# A minibinder against a DUF488 domain protein

The starting design is a 64-residue minibinder with three helices, set against a DUF488 domain-containing protein from Planctomycetota. All structures here are modelled, so every effect on binding is a prediction, not a measurement.

Target: MSVGIKTKSIYDEGTPGEGFRLLVMRRWPRGIRKTRIDEWDRDLSPSLGLLNDWIKKKIHFKEFKKRYVNEMRGSLQRQKIQLLAERAEKETIILLCHEEEDTYCHRKMLKELIDKCR

Starting binder: QHSLLHVILLLKSIKAMMEEEDAAAFEIMVPPPEEPGVSPEQVMAAMRAFMRKLMRRKRKEQQQ

Here is the predicted structure of the unmutated complex.
């Protein structure tokens, strides 16, 4: 299996040995048992303010992406991303959130950011 | 031996030469020189390590 960062919806079925399952959501997803997740990290998810602006359609995707990437420049977020980039050289890490597709989801932005730090 | 101001100006110059996605990763991997508990030497070491990774990635892209 190739090592690195993968993205997936938490609602897609898991496979045994697929990788380290990292949930990057501010709130726990409905209907998901804790056994589906290896670690829950709120700090790598968009802030509640940013999520609210996105959900209420106050901002377009370009602005959402810009603000999300800026939030990942926080001291704690930088430390976590650095560690994930190092781990991704040796293991598969699966970034999970609730959206069905990656297109407008922060898990894809986070994967891209980590990959540029590798 | 680097002053704080020298390092700040150097990092700004280097970032200005980067593509946007690389600059974003640079800001994650290289601590801001103003951050408490970080010396200019630590910032320069992190900057050099990032530039080595970036140049390695650019060489691989050219070989494809």

The binder's second helix makes most of the contacts, lying across target Arg73, Arg78, Ile81, Gln82, Leu113, Lys116 and Cys117. Binder Glu35, in the following loop, pairs with target Arg78, and binder Arg57, in the third helix, hydrogen-bonds to the backbone of target Lys116.

Mutations always refer to the binder. Each mutant is made from, and compared with, the best design so far.

## The second helix and the target's basic residues

Binder Glu21 packs against target Lys116, and binder Asp22 forms a salt bridge with it. What does Glu21Asp + Asp22Glu do?

Prediction: The modelled interaction gets far weaker, with no reliable placement of the binder. Both charges are kept, so side-chain reach may matter at one or both positions.

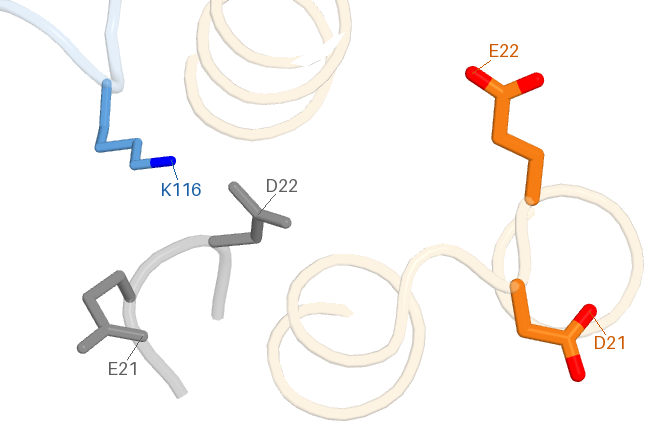
Glu21Asp + Asp22Glu overlaid on the earlier pose beside target Lys116, with old side chains gray, new ones orange and target residues blue. In every panel, a dashed line is a polar contact in that particular model; the text follows the consensus of the predictions, so the two can differ.

How about Glu21Arg + Glu35Asp, changing a contact with target Lys116 and the salt bridge to target Arg78?

Prediction: This is a much poorer predicted binder, and it finds no dependable pose. Arginine may repel the lysine, or the shorter acid may fall short of Arg78.

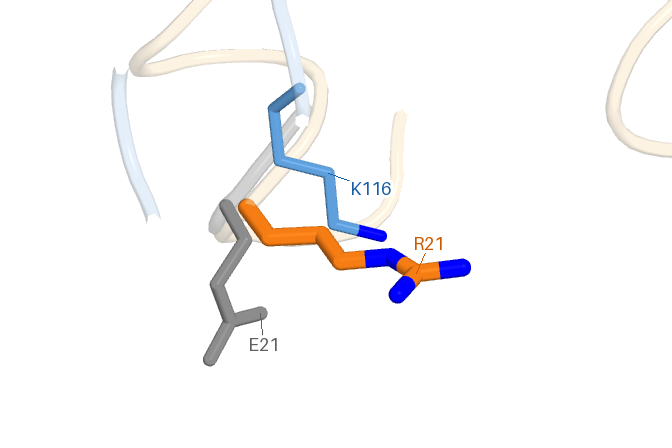
Glu21Arg overlaid on the earlier pose, with target Lys116.

Binder Asp22 and Ala25 both meet target Lys116, while binder Glu27 packs and pairs with target Arg73. What follows from Asp22Ser + Ala25Lys + Glu27Pro?

Prediction: Binding is far less likely, by the model, which cannot settle on an arrangement. Two acids vanish, a positive charge arrives beside Lys116, and proline may disrupt the helix. Any of these could be responsible.

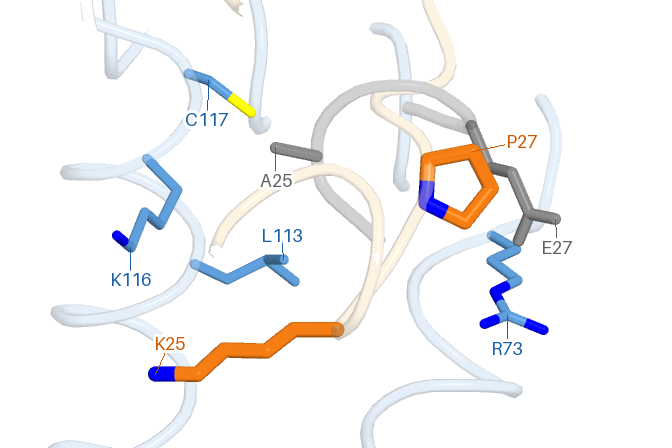
Glu27Pro and Ala25Lys overlaid on the earlier pose, with target Arg73, Leu113, Lys116 and Cys117.

Glu21Asp + Glu27Leu + Lys53Leu alters the contacts with target Lys116 and Arg73, plus a third-helix lysine that only grazes target Cys117 and Arg118. How does it compare?

Prediction: The mutant is predicted to bind more tightly and becomes the best design so far. Asp21 gains a salt bridge to target Lys65, Leu27 packs on Arg73 without a charge pair, and Leu53 rests against Cys117 and Arg118. Binder Glu35 also gains a hydrogen bond to target Ser75. The credit cannot be divided, but tolerance of Asp21 here casts suspicion on Asp22Glu in the first mutant.

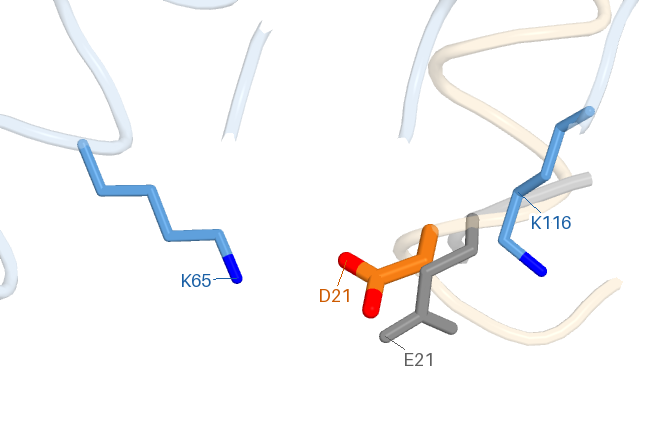
Glu21Asp with target Lys65 and Lys116.

Binder Asp22 pairs with target Lys116, and binder Glu35 holds target Ser75 and Arg78. Where does Asp22Trp + Glu35Gln lead?

Prediction: The model loses any clear pose, and predicted binding is much weaker. Neither replacement can form a salt bridge, a plausible cost on such a basic surface.

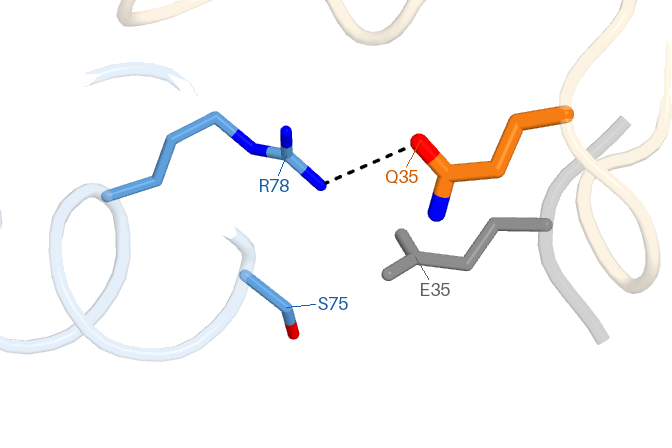
Glu35Gln with target Ser75 and Arg78.

## The helix faces around target Leu113 and Cys117

Binder Ala25 packs on target Lys116, Met29 on target Cys117, and Leu53 on Cys117 and Arg118. What is the effect of Ala25Lys + Met29Gln + Leu53Lys?

Prediction: A much poorer predicted binder results, with no trustworthy pose. Three nonpolar contacts turn polar, and the two added lysines probably sit badly near the target's positive charges.

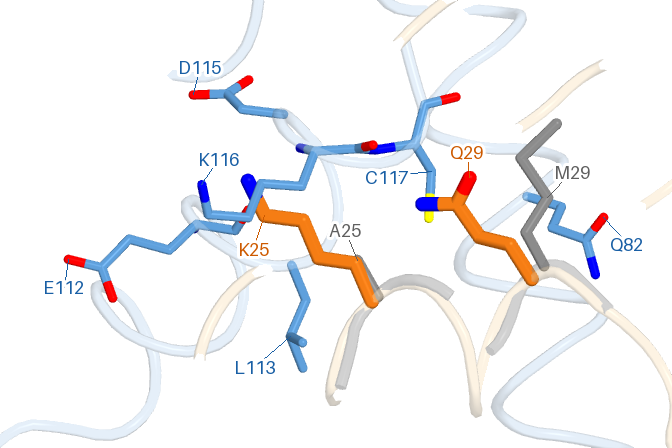
Ala25Lys and Met29Gln overlaid on the earlier pose, with target residues including Gln82, Lys116 and Cys117.

Binder Ala24 brushes target Val69 and Leu113, binder Pro31 brushes target Arg78, and binder Leu53 packs on target Cys117 and Arg118. What happens with Ala24Leu + Pro31Leu + Leu53Met?

Prediction: The modelled interaction gets much weaker, and the binder's position becomes uncertain. Leucine may crowd position 24, or the loop may need proline's stiffness.

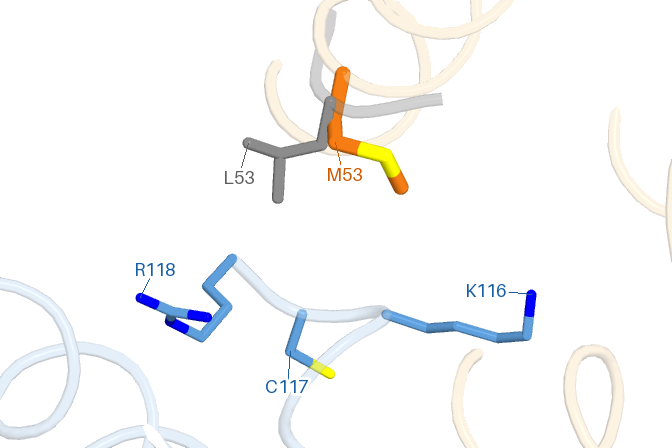
Leu53Met overlaid on the earlier pose, with target Lys116, Cys117 and Arg118.

Binder Ile28 packs among target Arg78, Ile81, Leu113 and Cys117, and its backbone bonds to target Gln82. Binder Met29 touches Cys117, while Leu11 has no lasting contact. How does Leu11Ala + Ile28Val + Met29Phe fare?

Prediction: Predicted binding is about the same, and the mutant is not kept. Val28 trades Cys117 for target Met72, and Phe29 packs on Cys117 and takes over the backbone bond to Gln82. Binder Ala24 gains target Val69 as Glu35 loses target Ser75. Gains and losses may cancel.

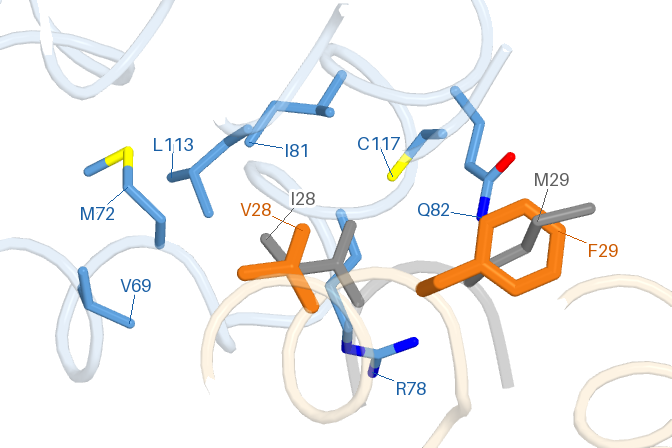
Ile28Val and Met29Phe with target residues including Met72, Ile81, Gln82, Leu113 and Cys117.

Binder Ala25 packs on target Lys116, which binder Phe50 just reaches. What comes of Ala25Val + Phe50Tyr?

Prediction: The mutant is predicted to bind far more weakly. Val25 still touches Lys116, but Tyr50 has no stable contact, and binder Asp21 and Asp22 both lose their salt bridges. The branched valine may push the helix out of place, though the tyrosine could also contribute.

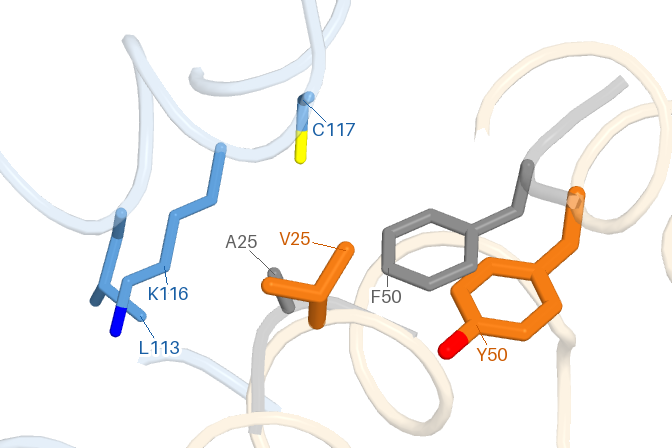
Ala25Val and Phe50Tyr with target Leu113, Lys116 and Cys117.

Binder Leu9 has no regular target partner, and binder Met29 lies against target Cys117. What does Leu9Ala + Met29Phe give?

Prediction: This is a better predicted binder, and both mutations carry forward. Phe29 stays on Cys117, while binder Ile28 leaves it and gains target Met72 and Arg73. Binder Asp21 stops packing on target Lys116. The ring may help seat Ile28, but Phe29 brought no net gain alongside Ala11 and Val28, and Ala9 could act indirectly.

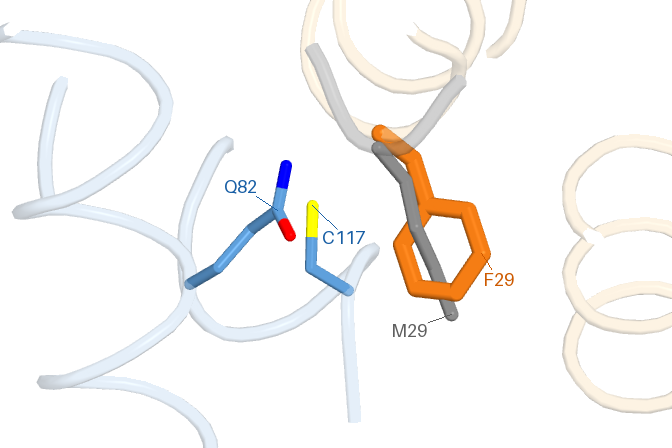
Met29Phe with target Gln82 and Cys117.

Asp22Thr + Ala25Leu + Arg56Leu replaces two partners of target Lys116 and a glancing contact with target Arg118. What is expected?

Prediction: By the model, the mutant is much less likely to bind and has no well-defined pose. Losing the acid at 22 and enlarging 25 both echo earlier setbacks, though neither is isolated.

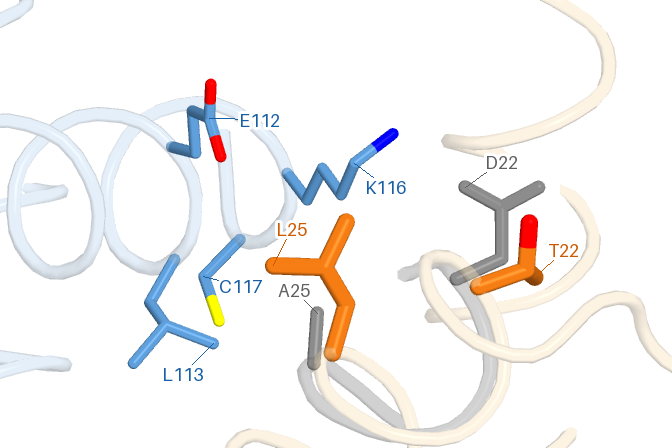
Ala25Leu and Asp22Thr overlaid on the earlier pose, with target Glu112, Leu113, Lys116 and Cys117.

## The contacts at target Arg73 and Arg118

Binder Leu27 packs on target Arg73 and Phe29 on target Cys117, while binder Ala49 has no steady partner. How does Leu27Glu + Phe29Met + Ala49Glu behave?

Prediction: The modelled interaction gets weaker, even though Glu27 restores the salt bridge to Arg73. Met29 keeps Cys117, Glu49 finds no partner, and binder Pro32 loses a contact with target Arg78. An exposed charge pair may be worth less here than nonpolar packing.

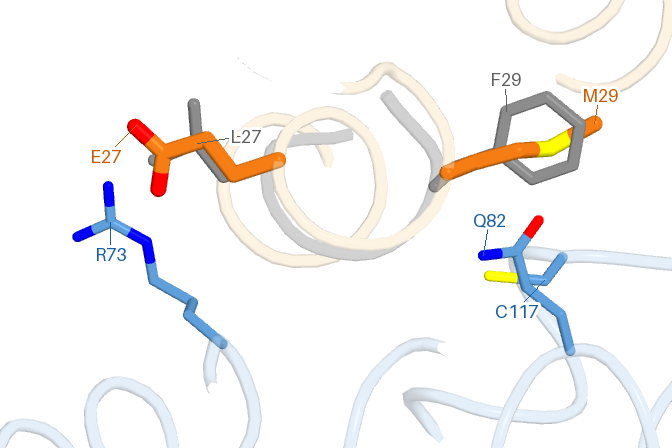
Leu27Glu and Phe29Met with target Arg73, Gln82 and Cys117.

What about Leu27Glu + Phe29Met + Leu53Lys, which also replaces the leucine resting on target Cys117 and Arg118?

Prediction: It is a poorer predicted binder. Glu27 again pairs with Arg73 and Met29 adds target Gln82, but Lys53 makes only faint contact, and binder Ile28 loses target Met72 and Arg73. The two shared reversions are plausible causes in both mutants.

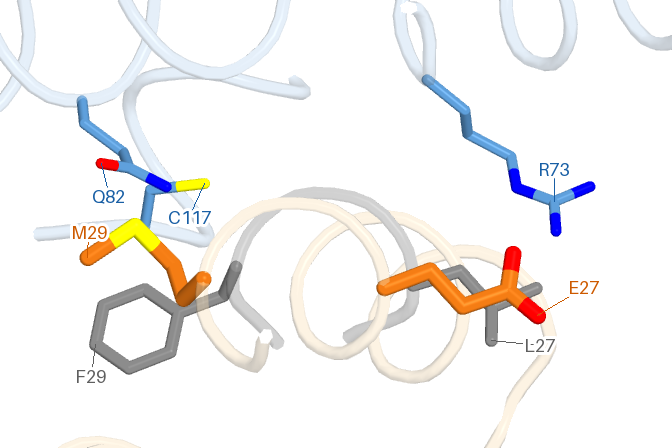
Phe29Met and Leu27Glu with target Arg73, Gln82 and Cys117.

Binder Ala24 skims target Val69 and Leu113, Leu53 packs on target Cys117 and Arg118, and Gln63 has no consistent contact. What results from Ala24Leu + Leu53Arg + Gln63Lys?

Prediction: Predicted binding is far weaker, and no convincing pose emerges. Crowding at 24 is again possible, as is repulsion between Arg53 and target Arg118.

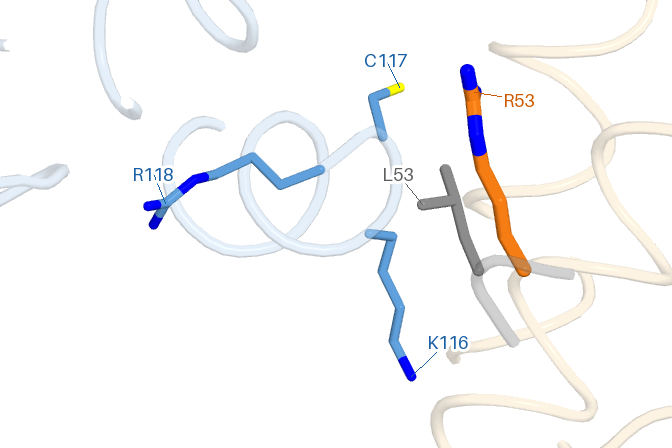
Leu53Arg with target Lys116, Cys117 and Arg118.

## The helices away from the contact surface

None of binder Ile14, Lys15 and Leu54 steadily touches the target. What does Ile14Tyr + Lys15Leu + Leu54Tyr do?

Prediction: The mutant is predicted to bind more tightly and becomes the best design so far. The new side chains make no steady target contact either, and binder Pro32 loses target Arg78. The contacts do not explain the gain, which might come from the binder's own packing.

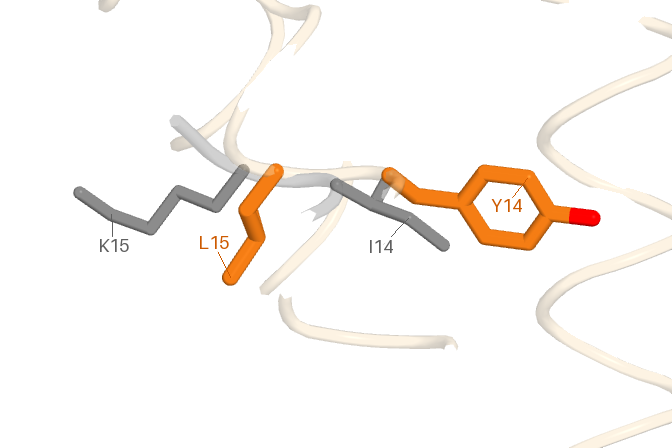
Ile14Tyr and Lys15Leu, with no target residue near enough to draw.

Binder Leu5 and Ile8, in the first helix, also lack lasting target contacts. How does Leu5Ala + Ile8Arg compare?

Prediction: The modelled interaction is essentially unchanged, and the mutations are not kept. Neither new residue engages the target, which may explain the tolerance.

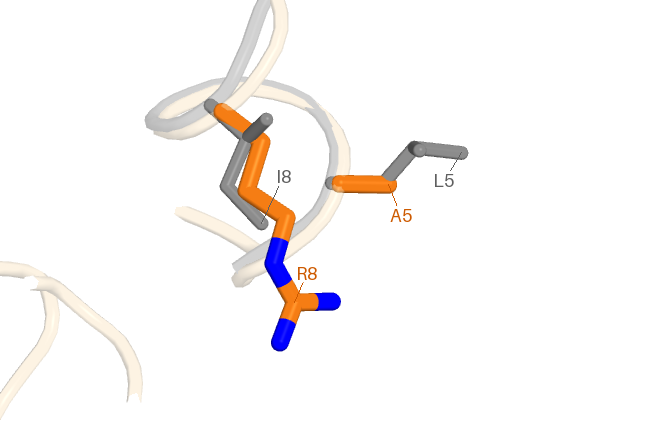
Leu5Ala and Ile8Arg, with no target residue near enough to draw.

## The complex as a whole

The best design overall carries Leu9Ala + Ile14Tyr + Lys15Leu + Glu21Asp + Glu27Leu + Met29Phe + Lys53Leu + Leu54Tyr. It is a far better predicted binder than the start, with a confidently modelled interface.

Final binder: QHSLLHVIALLKSYLAMMEEDDAAAFLIFVPPPEEPGVSPEQVMAAMRAFMRLYMRRKRKEQQQ

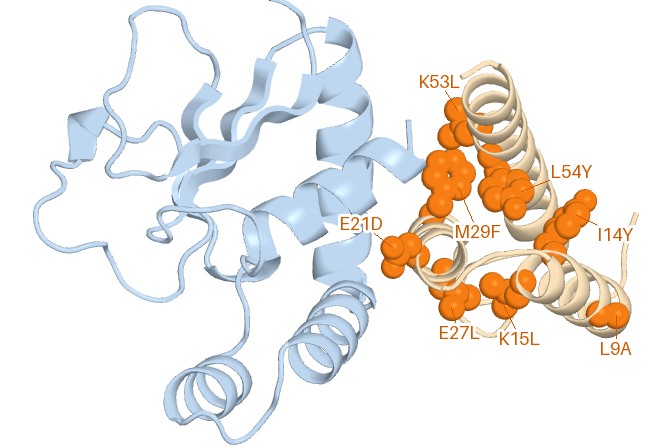
The final complex, with the target pale blue, the binder pale orange and side chains that differ from the start as orange spheres.

The predictions favor a nonpolar center bordered by well-placed acids. Binder Ile28 forms that center, packing on target Met72, Arg73, Arg78, Ile81 and Leu113, while the backbone at 28 and 30 supplies hydrogen bonds to Arg78 and Gln82. Around it, the model prefers Leu27 on target Arg73, Phe29 on Cys117, and Leu53 on Cys117 and Arg118. Binder Asp21, Asp22 and Glu35 pair with target Lys65, Lys116 and Arg78, respectively, and binder Arg57 holds the backbone of Lys116.

The predictions argue against replacing Asp22 or Glu35, enlarging Ala24 or Ala25, and placing positive charge at 21, 25 or 53. Because every mutant combines mutations, these are recurring patterns or chemical inferences, and no single position's effect is established.